Client: The target is a Crp/Fnr family transcriptional regulator from Enterobacterales. Its site mixes greasy helix faces with charged side chains, so a binder must cover hydrocarbon without stranding a charge away from water.

The target sequence is: MFINDLSRKKRVAKNEYIYQSGTPVRALYALRRGIAKVYDAQNTLQGVVFPGQVVGVDELFASHYQYSVQAATEVEVCELQNRHFYQISQITQDFTNLIIHILSRSAKEKQQLISVLVKPDGLQKVSDFIQLMANTRKEYGFDHHDFELPLNKKELAQLLGISQSTLARALDTLVEQQIIAVNKKEITLL

The starting 65-residue minibinder is: MEEEEEEEGGGSSRRERLALKIEALIEILQLKEEFPNADYLQGVDPEKIRRRLRRTWREYEEEER

Predicted structure:
């Protein structure tokens, strides 16, 4: 057995799944390239995954995934299969500490999204969501002034719990105020 | 008079544990190199990980004999 064969890189084509709700939990995945979307079992958008982020860690010891993660662009992931996690945790604290920090970061990211979703004002929700996505990219060392957000307006409105007309007005206001520019699915912070 | 005796069960188990530790250390290092700014990696010192990897790798090779 060659040691590098224990770590697996996988390419996932646009619209294919990294994992699907209802399937047995086998691994967690670090997103190395591309962008992915998280859906619940009813195909409601729950979030967006950028390079550097890890998915599946919140389901690591569950029997079946409760969420689906779908490639929004072609993605590359690093798969770490969970059958070794208990053994590795008994052998080296370095790995256990990494998993604890990933879990802590995942919880923080979810709480940040909740803080956006509980805002009562549609303009504030849209503004704060765009800023949250930019800040997330910045924290992982990516360009936070120009980025792709591969969501259609229906999906984004549904994620934020607002109507598509409220979303459209909010985006128009942010563009008019020269806070953002929008070109198709690309966002520019001004 | 030769002294070398192989224990089939114990050596394989120790060797397997060393291989898993090497995998974990390589994964941590690769993540740190790919995403140096990730906050979940800020406590990771790649030189310490490299030293542990080198030491563990030597032990793994010694178990092969």
């Amino acid at each position: 057995m060659f040691i590098n064969d224990l770590s697996r890189k996988k390419r996932v084509a646009k619209n294919e799944y990294i994992y699907q709700s209802g399937t047995p939990v086998r691994a967690l995945y670090a997103l190395r390239r591309g962008i992915a979307k998280v859906y619940d079992a009813q195909n409601t958008l729950q979030g967006v995954v950028f390079p550097g982020q890890v998915v599946g860690v919140d389901e690591l010891f569950a029997s079946h995934y409760q969420y689906s993660v779908q490639a929004a662009t072609e993605v590359e992931v690093c798969e770490l299969q969970n059958r070794h996690f208990y053994q590795i945790s008994q052998i080296t604290q370095d790995f256990t500490n990494l998993i604890i920090h990933i879990l802590s970061r995942s919880a923080k990211e979810k709480q940040q999204l909740i803080s956006v979703l509980v805002k009562p004002d549609g303009l504030q929700k849209v503004s704060d969501f765009i800023q949250l996505m930019a800040n997330t990219r910045k924290e992982y060392g990516f360009d936070h002034h120009d980025f792709e957000l591969p969501l259609n307006k229906k999906e984004l409105a549904q994620l934020l719990g607002i109507s598509q007309s409220t979303l459209a007005r909010a985006l128009d206001t942010l563009v008019e105020q020269q806070i953002i520019a929008v070109n198709k699915k690309e966002i520019t912070l001004l | 008079m030769e002294e070398e005796e192989e224990e089939e069960g114990g050596g394989s188990s120790r060797r397997e544990r060393l291989a898993l530790k090497i995998e974990a250390l390589i994964e941590i290092l690769q993540l740190k190199e790919e995403f140096p700014n990730a906050d979940y990696l800020q406590g990771v010192d790649p030189e310490k990980i490299r030293r542990r990897l080198r030491r563990t790798w030597r032990e793994y090779e010694e178990e092969e004999r």

Consultant: Every structure and effect here is computed, not measured. The binder has two helices joined by a loop. Its first helix lies against target residues including H84, Q87 and I91, its loop reaches target L98, H101, R105 and Y140, and its second helix meets target D94.

Client: Does R17W with L20N and I49R cost us anything in binding to the target?

Consultant: Yes, predicted binding falls sharply. In the parent sequence, binder R17 rests on target I91, L20 on target H84 and Q87, and I49 on target D94. The variant cannot be placed reliably, so there are no new contacts to show which mutation is responsible.

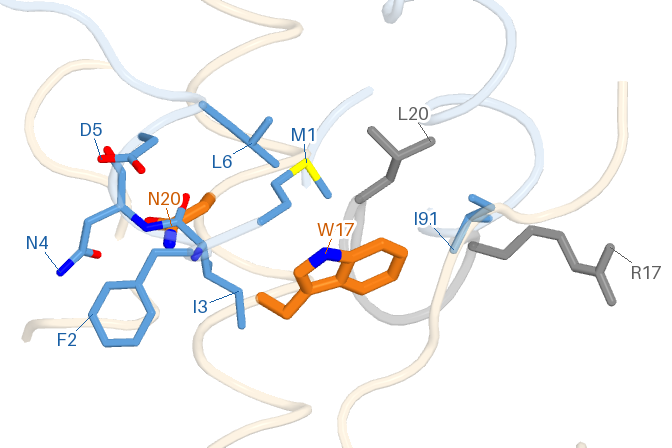
L20N and R17W are laid onto the earlier pose near target F2, L6 and I91, with old side chains gray, new ones orange and target residues blue. In every panel, a dashed line is a polar contact in that particular model; only those that persist from model to model count as bonds in the text.

Client: What's the binding outcome of L20Y alone?

Consultant: A predicted reduction. Tyrosine still meets target H84 and Q87, but binder L25 loses touch with target D94. The larger ring may nudge the first helix out of position. Leucine stays.

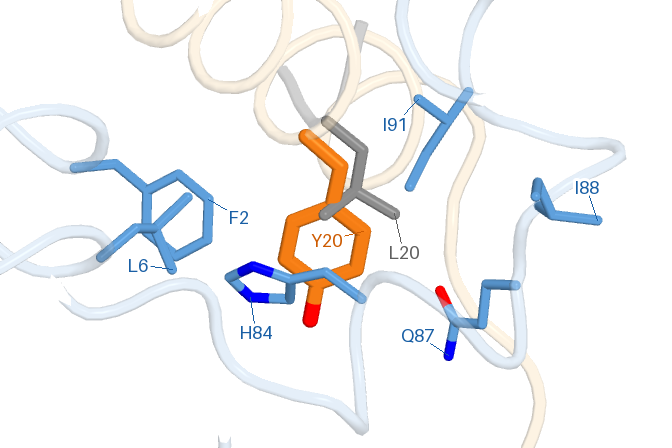
L20Y is shown with target H84, Q87, I88 and I91.

Client: Tell me what L20V, Y40F and Y60E together do to affinity.

Consultant: They lower predicted affinity greatly, leaving no dependable pose. Binder Y40, in the loop, sits among target L98, H101, I102, R105 and Y140 and hydrogen-bonds to the target's G52 backbone, while binder Y60 only grazes target M1. Phenylalanine lacks the hydroxyl for that bond, a plausible cost, though none of the three mutations is isolated.

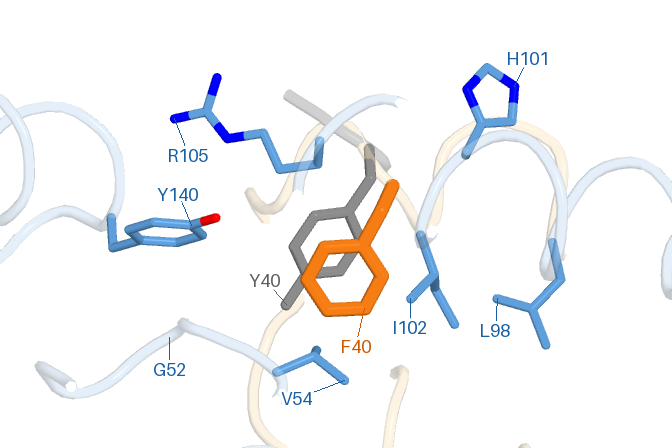
Y40F is shown with target G52, L98, H101 and Y140.

Client: Assess whether the K21E, D39L variant is likely to gain or lose affinity.

Consultant: It is expected to lose affinity. Binder K21, on the first helix, lies across target I91 and T92, which glutamate hardly reaches. In the loop, leucine touches target R105 and E139 but gives up aspartate's salt bridge to R105. Either change could matter, and added packing elsewhere evidently doesn't compensate.

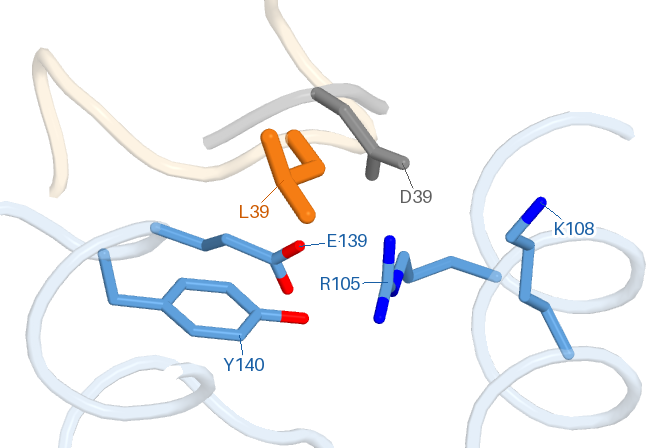
D39L is shown with target R105, E139 and Y140.

Client: Does A19E with G43F cost us any binding?

Consultant: No, it gains predicted binding and becomes the parent sequence. Neither original residue has a steady contact. Now binder E19 touches target F2, and F43 reaches from the loop onto target N97, L98 and H101. A ring covering helix surface that glycine leaves bare is an attractive explanation, although the mutations arrive together.

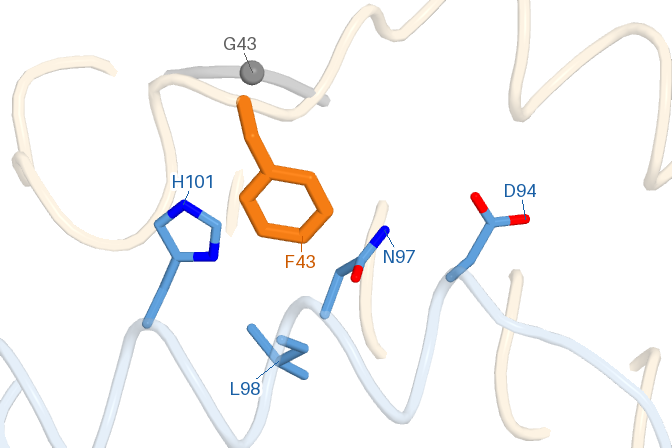
G43F is shown with target N97, L98 and H101.

Client: What's the binding outcome of E19H?

Consultant: No meaningful shift is predicted. Histidine leans on target F2 just as glutamate does, suggesting that this first-helix position doesn't need a negative charge. Hydrogen bonds appear from binder E23 and E27 to target D5 and S7, without evident benefit. The parent sequence keeps E19.

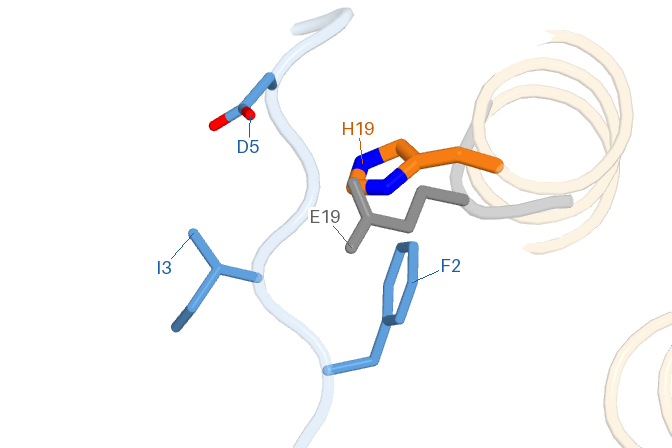
E19H is shown with target F2, I3 and D5.

Client: Tell me what E23M, Y40W and Y60R do to affinity.

Consultant: They raise modelled affinity, and all three carry forward. Binder W40 keeps tyrosine's contacts and the hydrogen bond to the target's G52 backbone, while adding target A30, V54 and L98. Binder position 23 trades target F2 and L6 for a light brush with H84 and I88, and position 60, on the second helix, lets go of target F2. Indole may fill the hydrophobic pocket better while still donating a hydrogen bond, but its share of the gain is unknown.

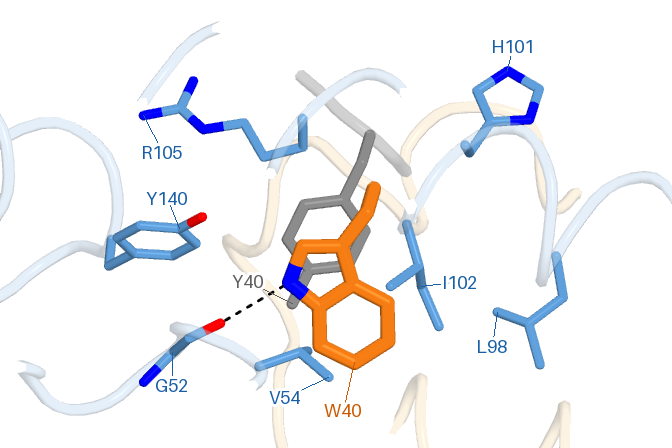
Y40W is shown with target G52, V54, L98 and I102.

Client: Is the R52Y variant likely to gain or lose affinity?

Consultant: It is predicted to lose a great deal. Binder R52, on the second helix, forms a salt bridge with target D94, whereas neutral tyrosine scarcely reaches it. Binder L20 and K21 also come off target I91, so the charge pair probably helps seat both helices.

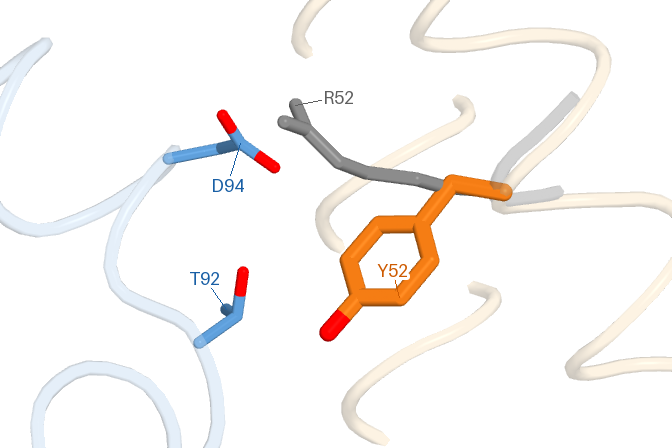
R52Y is shown with target T92 and D94.

Client: Does A38Y cost us anything in binding?

Consultant: Yes, the computed loss is large. Alanine in the binder loop rests against target Y140. Tyrosine keeps that contact and adds hydrogen bonds to the backbone of target L31 and G52. However, binder F35 loses its packing on those same two residues, and binder W40 loses target Y140. The big ring seems to displace neighbours worth more than its new bonds.

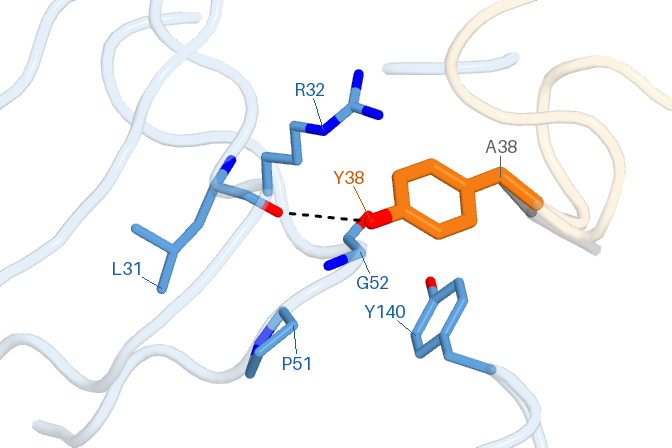
A38Y is shown with target L31, G52 and Y140.

Client: What's the outcome of M23L, L41W and F43Q?

Consultant: A steep reduction in predicted binding. Binder L23 picks up target F2, I3 and L6, and W41 settles onto target L98, which leucine only skims. But binder Q43 retains just target H101, and W40 loses target A30 and Y140. Disturbed loop packing may outweigh the additions, whether polar glutamine or the extra tryptophan causes it.

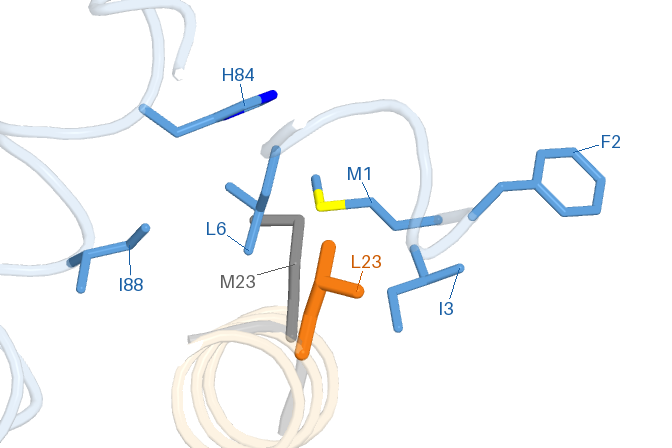
M23L is shown with target F2, I3 and L6.

Client: Tell me what L20V, L31Y and F43L do to affinity.

Consultant: They lower it severely in the prediction. In the parent sequence, binder L20 covers target H84, Q87, I88 and I91, binder L31 meets target L80, and binder F43 covers target N97, L98 and H101. Three packing sites change shape at once, and with no trustworthy pose the cause remains open.

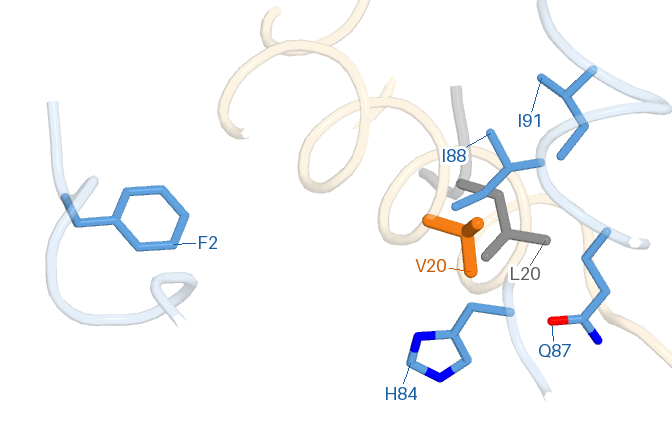
L20V is shown with target H84, Q87, I88 and I91.

Client: Assess whether E19Y, D39K and F43L together gain or lose affinity.

Consultant: A large loss is expected. Binder position 19 has no steady contact before or after. Lysine replaces the salt bridge to target R105 with a like charge, though it also touches target E139. Binder L43 keeps only target H101, as glutamine does, which suggests that being hydrophobic is not enough there without the ring's breadth. Either loop mutation could contribute.

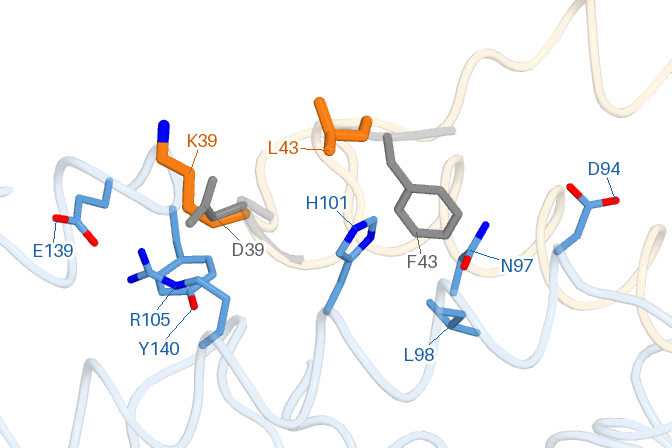
D39K and F43L are shown with target N97, L98, H101, R105 and E139.

Client: Do A24I, E34R and A38L cost us any binding?

Consultant: Yes, predicted binding drops heavily, and the variant has no convincing placement. In the parent sequence, binder A24 and A38 sit against target I88 and Y140 respectively, and binder E34 pairs with target K9, beside target R32. Larger side chains could crowd the alanine sites, and arginine would face two positive charges, but both explanations are inferences.

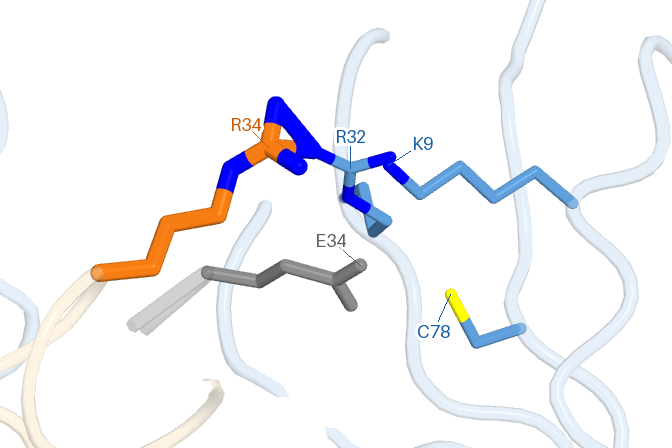
E34R is shown with target K9, R32 and C78.

Client: What's the binding outcome of D39P?

Consultant: A predicted improvement, so proline joins the parent sequence. The salt bridge to target R105 goes, but proline lies against target R105, E139 and Y140, and its ring may steady the loop next to binder W40. The bridge is therefore dispensable here. The leucine and lysine variants lack that backbone restraint, and both carry other mutations.

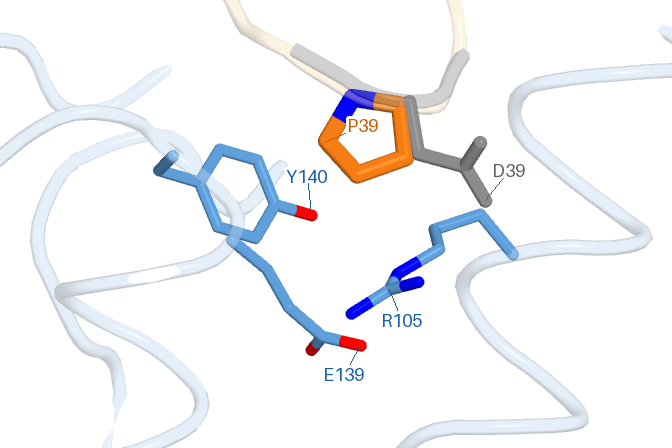
D39P is shown with target R105, E139 and Y140.

Client: Tell me what R17I, L20F and I49N do to affinity.

Consultant: They lower predicted affinity. Binder I17 still meets target I91, while F20 exchanges target H84 for F2 and I88. Binder N49 and L25 both lose target D94, and binder K21 and A24 lose target T92 and I88. The slip at L25 echoes L20Y, hinting that a ring here shifts the helix, though I49N may contribute.

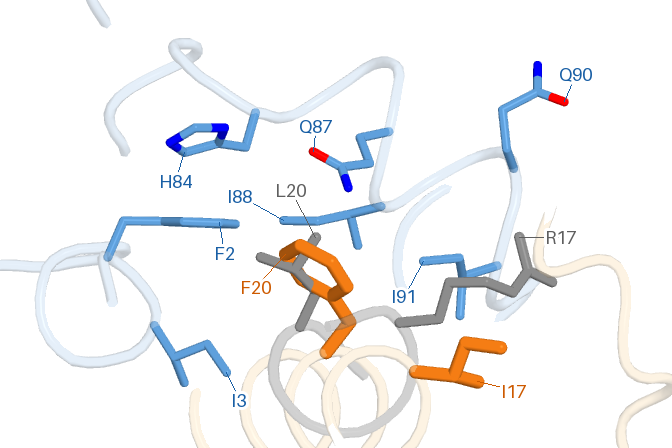
L20F and R17I are shown with target F2, Q87, I88 and I91.

Client: Is the E33R variant likely to gain or lose affinity?

Consultant: Likely neither; predicted affinity holds. Neither side chain at this first-helix position engages the target steadily, which probably explains why the charge reversal is tolerated. Binder M23 gains a contact with target D5, to no clear effect, and E33 stays.

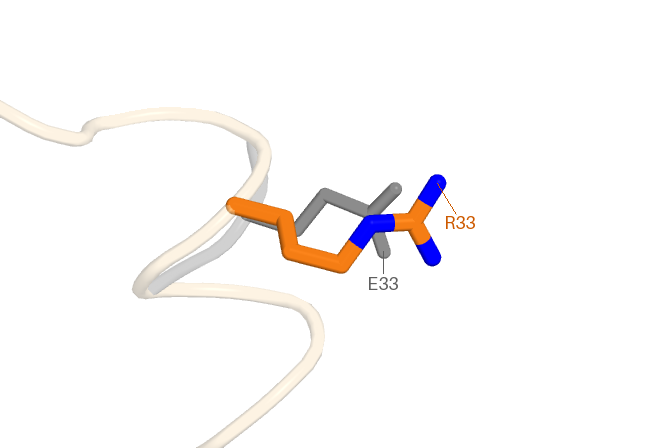
E33R is shown with no target residue close enough to draw.

Client: Which design comes out best overall?

Consultant: The one carrying A19E, E23M, D39P, Y40W, G43F and Y60R. It is predicted to bind far better than the start, with a confidently modelled interface.

Its sequence is: MEEEEEEEGGGSSRRERLELKIMALIEILQLKEEFPNAPWLQFVDPEKIRRRLRRTWREREEEER

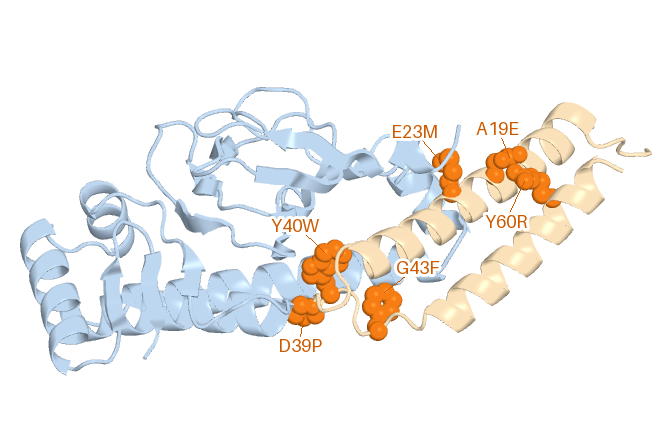
The final complex shows the target in pale blue and the binder in pale orange, with side chains that differ from the start as orange spheres.

Client: So what does this target want from a binder?

Consultant: The predictions favor a loop rich in aromatic rings. Binder F35 lies on target A30, L31 and R32, W40 fills the pocket by target V54, L98 and I102 while bonding to its G52 backbone, and F43 covers target N97, L98 and H101. Support for W40 and F43 comes from combined mutations. Single mutations favor alanine over tyrosine at binder 38 and proline over aspartate at 39.

On the binder's helices, they favor leucine at 20 against target H84, Q87 and I91, and arginine at 52 opposite target D94. An acid at 34, facing target K9 and R32, probably helps too, while binder positions 19 and 33 each tolerate a change of charge. They argue against rings at binder 20, bulk at 38, a smaller side chain at 43 and losing the charge at 52, and against adding contacts at the expense of the loop's existing packing.